# Mutating a nanobody against a Tumebacillus DUF1292 protein

The target is a DUF1292 domain-containing protein from Tumebacillus, possibly just one domain of it. The binder is a 126-residue nanobody (VHH).

Target sequence: MEHHKFRFLKGREYAFFHEDVHLLLIDFERDEKKEIYRIDDQEADGTYILEYPGELYIEQIKEIITAIFFVQVNEEHREGRYAMGAYFTCQRKEYALFYDRENLENTELIFFRAAATGTGDYELSNITDEDEYREVVEHIQERYGHMFA

Starting nanobody: DVQLVESGGGLVQAGGSLRVSCAASGRTFRAYGKGWFRQAPGKEREFVAAIRWSDGSTYYADSVKGRFTISRDSAKNTVYLQMNSLKPEDTAVYYCAASNFSDDEYLSLDAVYFYWGQGTQVTVSS

The predicted pose of the binder on its target:
């Protein structure tokens, strides 16, 4: 298991979860290059301890990242590009949770049911069943709640 | 970090009025919804009222509609519950809660609230 300390001077860093796996996406926008690492630990000074998660795992999540890692919110009182905080399974359905990475003072969390539509794309939809909504929110709070201050 | 602190509870005669307050302490964030819940001895906690941070929209349980008013003072980061025409069945511990989710349809669900105060006792005597 390879164990590395990294700081990325020219990329934007996005920490997120796929299920219970803590990941770091580094987006080198000028180079149109993205790298994904598993976060093994974080030191007191904020330095990440990273591990390469393996090519097969990256292939597993690559379509999700390409299709829906960011969502644009253009509503009356919530506007901006939100980043994925988590992608997870709950009761055999898949969900994506988003937050305002560009303005961390905005503590809004939004989430959707996610479904592959084929050909590498995904559909995000609202949850309209109250029991389903409760289950997903309880899942978010239990697994991810302390990560979103 | 956020702490929610309720105040203003006490003993009041039936038909009377009382105002409870909830102040957010800590520096820096806006919850999208704030709500009041209550729990009477031997009963489950129930929804009372909620206010959406962004536009001030309000939502009430049927049992308190017309008697209770939720309001906010954004400058003090404080939410109020004005309780009028109080009845003995309003006796409960009243809890303030805050949600990070923006969905209006679910502000009556206790599950959407990640932050809770310690509660303030309201006792309505006959």
């Amino acid at each position: 298991m390879e164990h590395h300390k990294f700081r990325f001077l020219k990329g934007r860093e996005y920490a997120f979860f796929h299920e219970d796996v803590h990941l770091l996406l580094i987006d080198f926008e000028r180079d149109e290059k993205k790298e994904i690492y598993r976060i093994d630990d974080q030191e007191a000074d904020g330095t990440y301890i990273l591990e390469y998660p393996g090519e097969l795992y990256i292939e597993q999540i690559k379509e999700i990242i390409t299709a829906i890692f960011f969502v644009q919110v253009n509503e009356e009182h919530r506007e901006g590009r939100y980043a994925m905080g988590a992608y997870f399974t709950c009761q055999r359905k898949e969900y994506a949770l988003f937050y305002d990475r560009e303005n961390l003072e905005n503590t809004e969390l939004i989430f959707f049911r996610a479904a592959a539509t084929g050909t590498g794309d995904y559909e995000l939809s609202n949850i309209t069943d109250e029991d389903e909504y409760r289950e997903v929110v309880e899942h978010i709070q239990e697994r991810y709640g302390h990560m979103f201050a | 970090d956020v702490q929610l602190v309720e105040s203003g509870g006490g003993l009041v005669q039936a038909g009377g009025s009382l105002r409870v307050s909830c102040a957010a302490s800590g520096r820096t964030f806006r919850a999208y919804g704030k709500g009041w819940f209550r729990q009477a001895p031997g009963k489950e906690r129930e929804f009372v009222a909620a206010i959406r941070w962004s536009d001030g929209s309000t939502y009430y349980a049927d049992s308190v509609k017309g008697r209770f008013t939720i309001s906010r003072d954004s400058a003090k980061n404080t939410v109020y519950l004005q309780m009028n025409s109080l009845k003995p069945e309003d006796t409960a511990v009243y809890y303030c809660a805050a949600s990070n989710f923006s969905d209006d349809e679910y502000l009556s669900l206790d599950a959407v609230y990640f932050y809770w105060g310690q509660g303030t006792q309201v006792t309505v005597s006959s």

The site combines a helical face, running from target E130 to Q141, with an extended stretch from T107 to F111 and the loops around H77 and I127. The nanobody meets it mostly through CDR3, with smaller contributions from CDR1 and CDR2. Numbering is sequential along each chain, with no antibody scheme applied.

All structures and binding outcomes here are computed predictions, not measurements. Each trial mutates the best design so far, called the template, and is compared with it. Mutations always refer to the binder.

## The two flanks of CDR3

Trial 1 is F114Q, near the end of CDR3, where the phenylalanine lies against target V137 and Q141. The computed result is tighter binding, and the variant becomes the template.

Binder Q114 keeps only the contact with Q141. Elsewhere, binder N100 loses a hydrogen bond to the target T107 backbone, and binder V112 slips off V137. These losses do not explain the gain, though a polar amide may suit this edge of the site better than an aromatic ring.

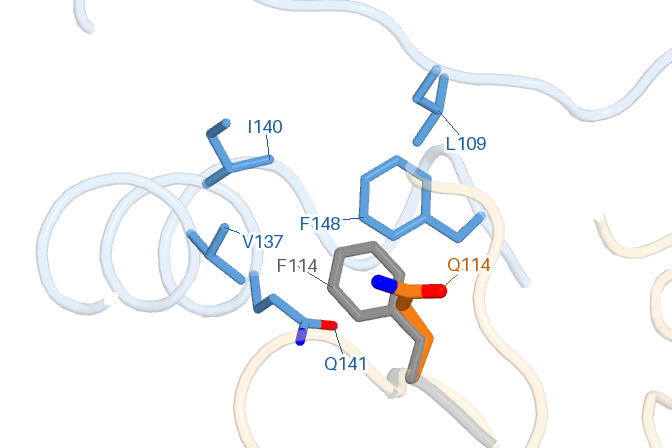
F114Q near target V137, I140 and Q141, with the old side chain in gray, the new one in orange and target residues in blue. These views use one predicted model apiece and draw its polar contacts as dashes; the discussion ignores those that don't recur across predictions.

Trial 2 is S102A. The serine touches and hydrogen-bonds to target E108, while its backbone pairs with that of target L109. The variant's predicted affinity comes out ahead, so A102 joins Q114 in the template.

The backbone pairing survives, and binder V112 returns to target V137, although binder R30 loses a salt bridge to target E105. The hydroxyl seems dispensable. The position probably serves through its main chain, which alanine supports with little bulk.

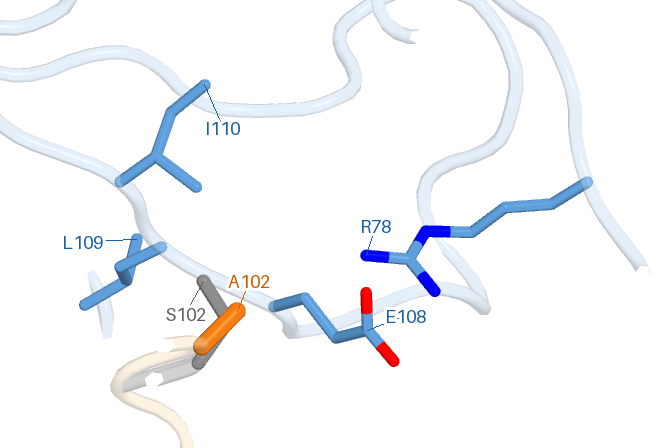
S102A beside target R78, E108, L109 and I110.

## The hydrophobic patch, helix and adjoining loop

Trial 3 is F101V+L109A+A111D. Binder F101 nestles among target L109, F111, V137, I140 and Q141. Binder L109 rests on target E130 and R134, and A111 on R134. The combination is predicted to impair binding severely and is discarded.

No reliable pose emerges, so the new contacts are unknown. Shrinking F101 would plausibly leave the hydrophobic patch underfilled, but none of the three mutations can be blamed individually.

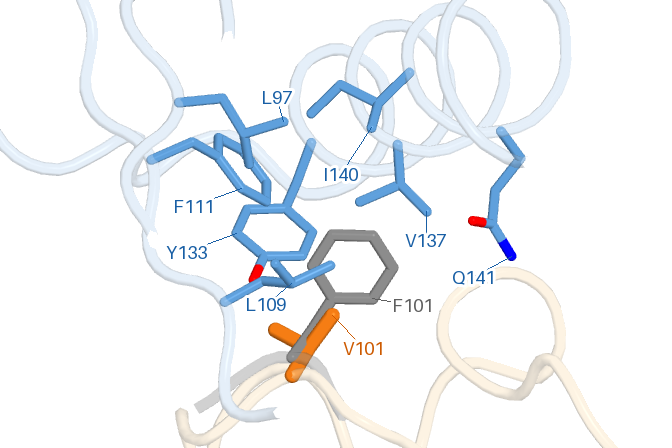
F101V, with the variant laid onto the template's pose, among target L109, F111, V137 and I140.

Trial 4 is L109N, changing only the binder leucine that lies across target E130 and R134. Its modelled effect is to reduce binding, and the leucine stays.

The asparagine hydrogen-bonds to E130 but no longer reaches R134, and binder Q114 gains a hydrogen bond to Q141. Binder Y106 loses its packing on E130, while binder D110 ends up near that same acid, like charge against like. Charged residues have aliphatic stems, and covering them with leucine may be worth more than an exposed hydrogen bond.

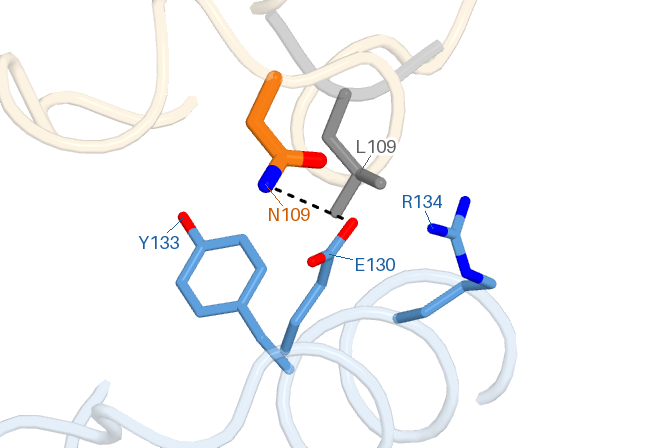
L109N against target E130, Y133 and R134.

Trial 5 brings us to E105R, which reverses the charge of a binder residue with no steady target contact. Predicted binding hardly changes, and the template is kept.

The arginine hydrogen-bonds to the target I127 backbone, while binder D103 loses its hydrogen bond to Y133. The two changes may offset each other.

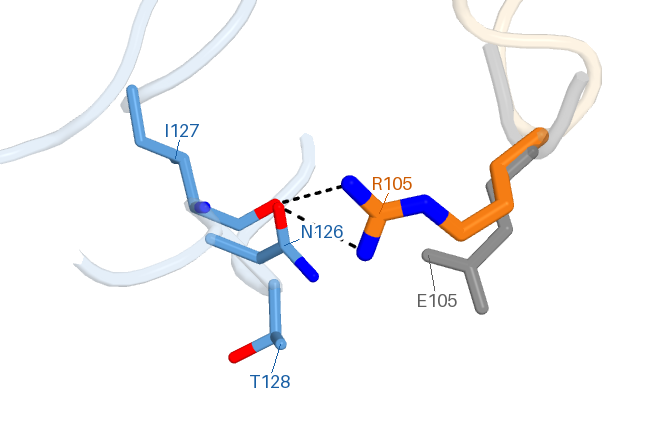
E105R beside target N126, I127 and T128.

## CDR3 and CDR1 around the extended stretch

Trial 6 is N100L. In the template, this asparagine touches and hydrogen-bonds to target T107, and its backbone pairs with target L109. The variant keeps roughly the same computed affinity and is not carried forward.

Leucine preserves the pairing and trades T107 for side-chain contact with target L109. Binder R27 and Y115 gain hydrogen bonds to the target F148 backbone, while binder V112 leaves V137. The side-chain bond to T107 therefore looks replaceable.

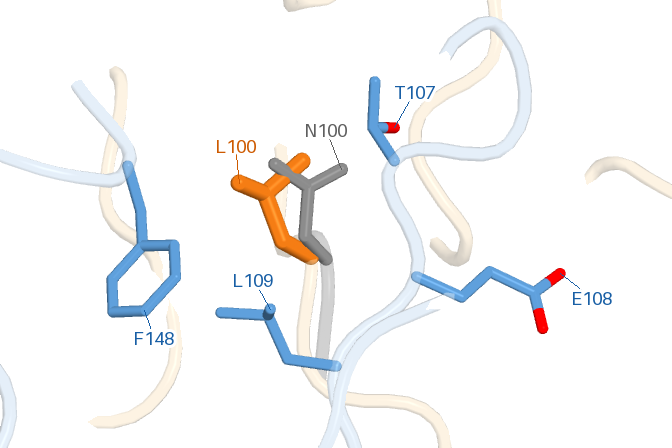
N100L near target T107, E108, L109 and F148.

Trial 7, N100T, replaces the same asparagine, with its hold on target T107 and L109, by a shorter residue. Here the calculation gives weaker binding, so N100 remains.

Threonine retains the backbone pairing and touches T107 without hydrogen-bonding to it. Binder D103 loses its bond to Y133, and V112 its contact with V137. Each of these losses is tolerated in an earlier trial, so shape may matter more: asparagine and leucine branch at the gamma carbon, whereas threonine branches right beside the backbone.

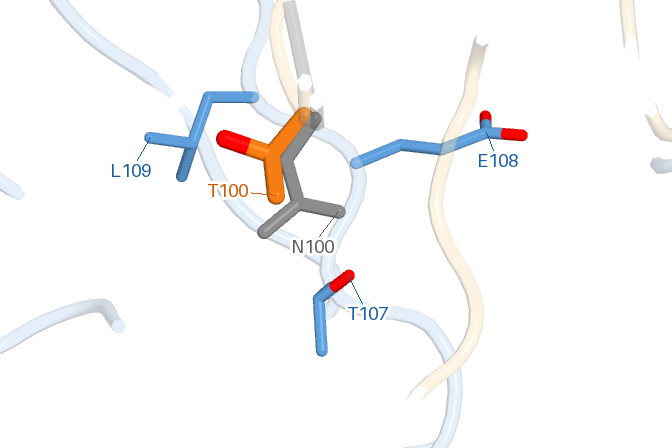
N100T alongside target T107, E108 and L109.

Trial 8 is K34M, at a CDR1 position that makes no lasting contact with the target. Its predicted affinity comes out level with the template's, and the lysine is kept.

Methionine makes no steady contact either. Removing a charge this far from the target seems to matter little.

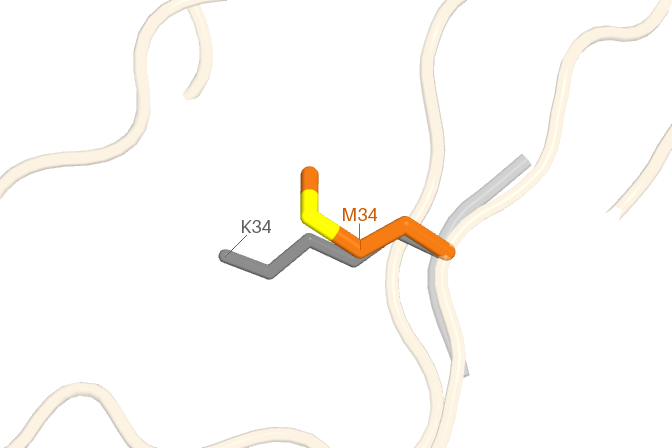
K34M, with no target residue close enough to be drawn.

Trial 9 is A102T, at the alanine whose backbone pairs with target L109. In the model it appears to impair binding, and it is dropped.

Threonine only grazes target E108, and the backbone pairing is gone. Serine and alanine both support that pairing, which suggests that the branched side chain is too bulky for the two main chains to meet.

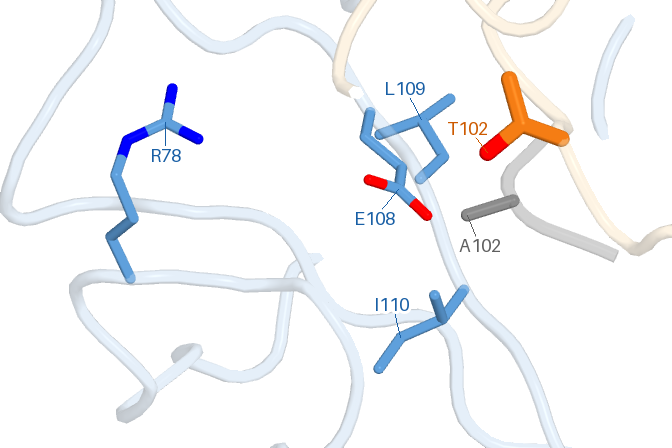
A102T next to target R78, E108, L109 and I110.

Trial 10 is Y32P, replacing a CDR1 tyrosine that leans on target E108. It does essentially nothing to predicted binding, so the template stands.

Proline still touches E108. Binder S54 and D55 make new contacts with target H77, and binder D103 forms a salt bridge with R78. In exchange, binder N100 lets go of T107 and F101 of Q141. The contacts seem to redistribute without net benefit, and the aromatic ring looks optional.

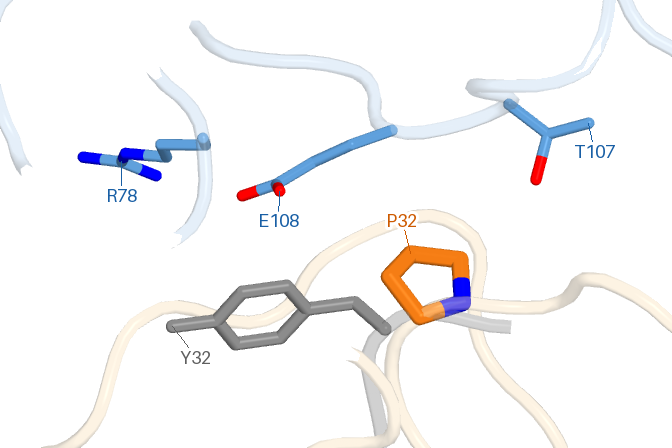
Y32P near target R78, T107 and E108.

Trial 11 turns to N100K, again at the asparagine that engages target T107 and pairs with L109. It hurts computed binding and is set aside.

Lysine keeps the pairing, touches both residues and reaches the target F148 backbone with a hydrogen bond. Binder Q114 also bonds to Q141, while V112 loses V137. The contacts do not account for the decline. One possibility is the cost of confining a long, charged side chain where compact, neutral asparagine and leucine fit.

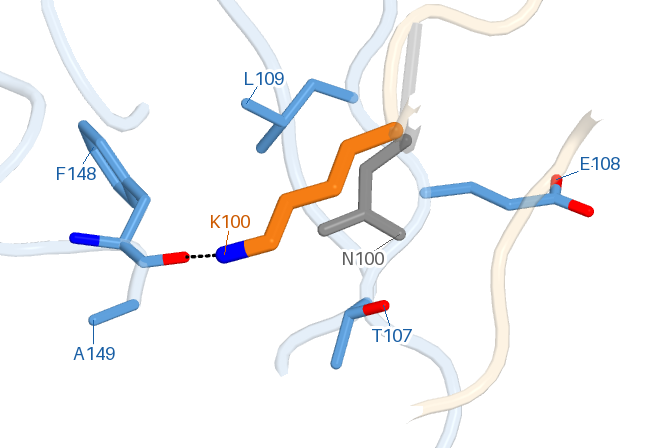
N100K among target T107, L109, F148 and A149.

## The helical face and the CDR1 rim

Trial 12 is E105R+S108Y+A111V. Binder E105 and S108 have no steady partners on the target, and A111 touches only R134. The variant gains predicted affinity, and all three mutations enter the template.

R105 lies against target N126 and hydrogen-bonds to the I127 backbone. Y108 packs against E130 and hydrogen-bonds to it. V111 spreads over R134, V137 and E138, and its backbone bonds to Q141. Since E105R alone is neutral, broader coverage of the helix by Y108 and V111 is a likely explanation. Their shares cannot be separated, and R105 may contribute in their company.

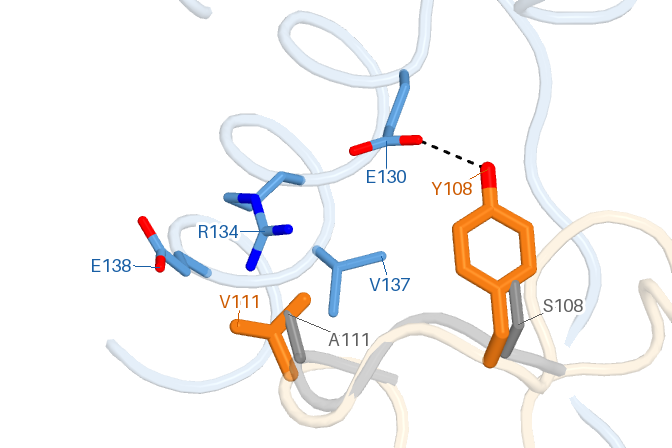
A111V and S108Y against target E130, R134, V137 and E138.

Trial 13 is R30F+Y106L+L109Q. Binder R30 only brushes target E105 and T107. Binder Y106 hydrogen-bonds to the backbone of I127 and T128 and rests against E130 and Y133, while binder L109 covers E130. Computed binding is far weaker, and the template is unchanged.

The model cannot place this variant with confidence. Leucine lacks the hydroxyl with which tyrosine can reach the target loop, and L109Q resembles the unfavorable L109N. Both are plausible causes, but neither is isolated from the other or from R30F.

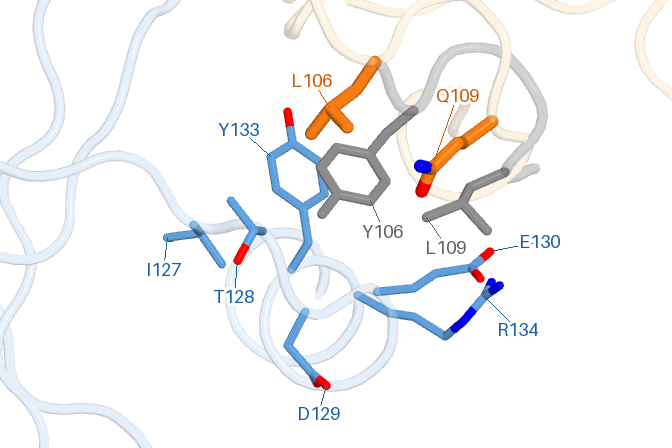
Y106L and L109Q near target I127, T128, E130 and Y133.

Trial 14 is R30H+V111R+Y113S. Binder R30 skims target E105 and T107, Y113 skims Q141, and V111 contacts R134, V137, E138 and Q141. The predicted affinity falls far behind the template's, and none of the mutations is kept.

H30 and S113 remain marginal contacts. R111 forms a salt bridge with E138 but gives up V137 and the backbone bond to Q141. Binder D110 loses its salt bridge to R134, D103 its bond to Y133, and S54 its contact with H77. An arginine crowded against target R134 may unsettle the loop, though the other mutations could also be responsible.

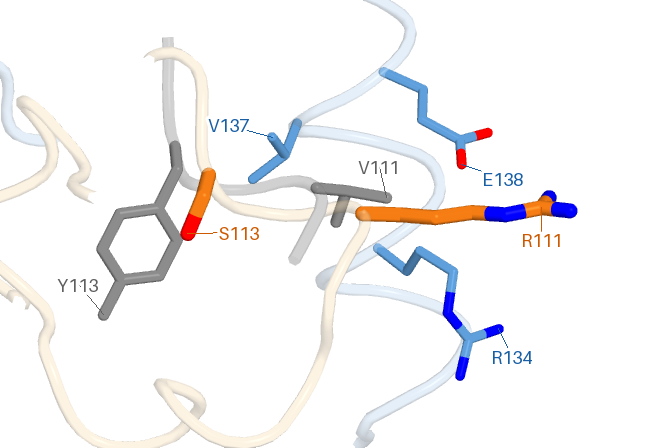
V111R and Y113S near target R134, V137 and E138.

Trial 15 is F101V+Y106N+Y108D. It replaces three binder aromatics: F101 in the hydrophobic patch, Y106 between the target's I127 loop and helix, and Y108 on E130. This is predicted to damage binding heavily, and the variant is discarded.

With no trustworthy pose, the explanation rests on chemistry. All three replacements remove packing surface, and D108 would put an acid near target E130. Both variants containing F101V fare very poorly, but it is never tested alone.

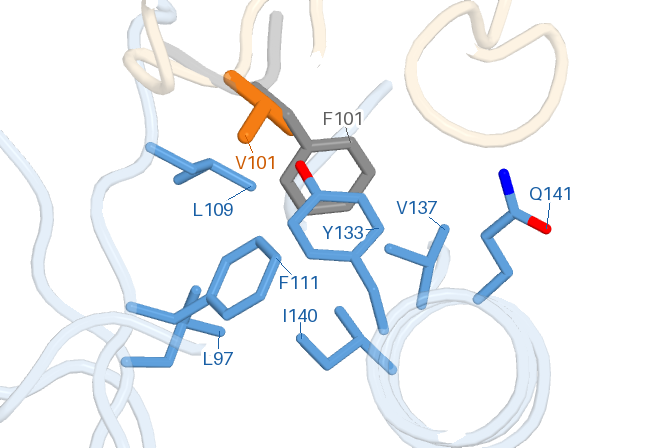
F101V among target L97, L109, F111, V137 and I140.

Trial 16 is V112K, at a valine seated on target Y133 and V137. Its modelled effect is a large reduction in binding, so V112 stays.

Lysine makes only glancing contact with Y133, V137 and Q141. Binder Y106 loses its bond to the I127 backbone and S54 leaves H77, while N100 gains a bond to the T107 backbone. A long, charged side chain probably cannot settle on this nonpolar spot, and may disturb the surrounding loop.

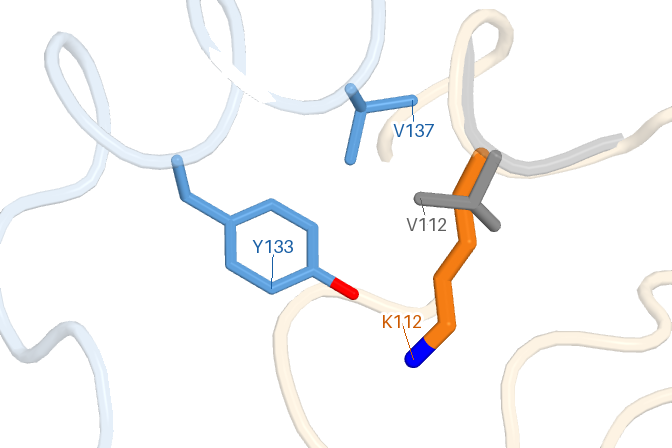
V112K against target Y133 and V137.

Trial 17 concerns Y32W, which enlarges the CDR1 aromatic lying on target E108. It hurts predicted binding and is not adopted.

Tryptophan touches R78 as well as E108, but binder D103 loses its bond to Y133 and V112 its contact with V137. Because the smaller proline is tolerated, the extra bulk may be nudging CDR3 away from the helix.

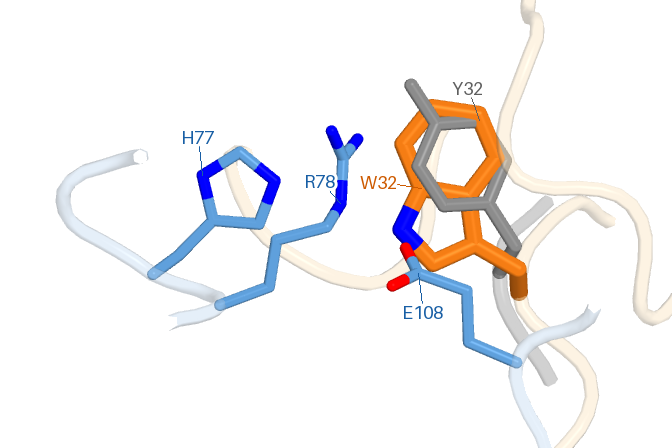
Y32W beside target H77, R78 and E108.

## What the target wants

The best design comes from trial 12 and carries S102A+E105R+S108Y+A111V+F114Q. It is predicted to bind far better than the starting nanobody, with a confidently modelled interface.

Final sequence: DVQLVESGGGLVQAGGSLRVSCAASGRTFRAYGKGWFRQAPGKEREFVAAIRWSDGSTYYADSVKGRFTISRDSAKNTVYLQMNSLKPEDTAVYYCAASNFADDRYLYLDVVYQYWGQGTQVTVSS

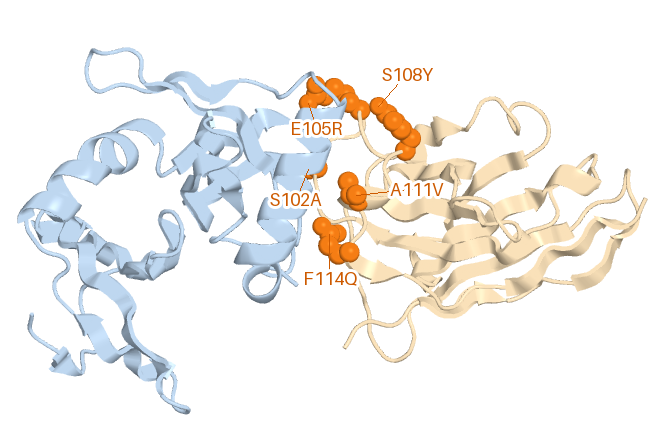
The whole final complex, with the target in pale blue, the binder in pale orange and side chains that differ from the start as orange spheres.

The predictions favor a CDR3 that pairs its backbone with target L109 while covering the neighboring helix. For the pairing, they favor small alanine at binder 102 and asparagine or leucine at binder 100. Binder F101 fills the hydrophobic patch, and Y106 links the helix to the I127 loop. Both look worth keeping, although they are only changed in combinations.

Along the helix, the models prefer leucine at binder 109, valine at 112 and glutamine at 114. Y108 and V111 are favored as a set with R105, and binder D110 supplies a salt bridge to target R134. Binder positions 32 and 34 allow some variation without a predicted gain.

The predictions argue against threonine at binder 100 or 102, lysine at 100 or 112, asparagine at 109, tryptophan at 32, and stripping several aromatics from CDR3. They favor close packing and intact backbone pairing over a new hydrogen bond or salt bridge gained at their expense.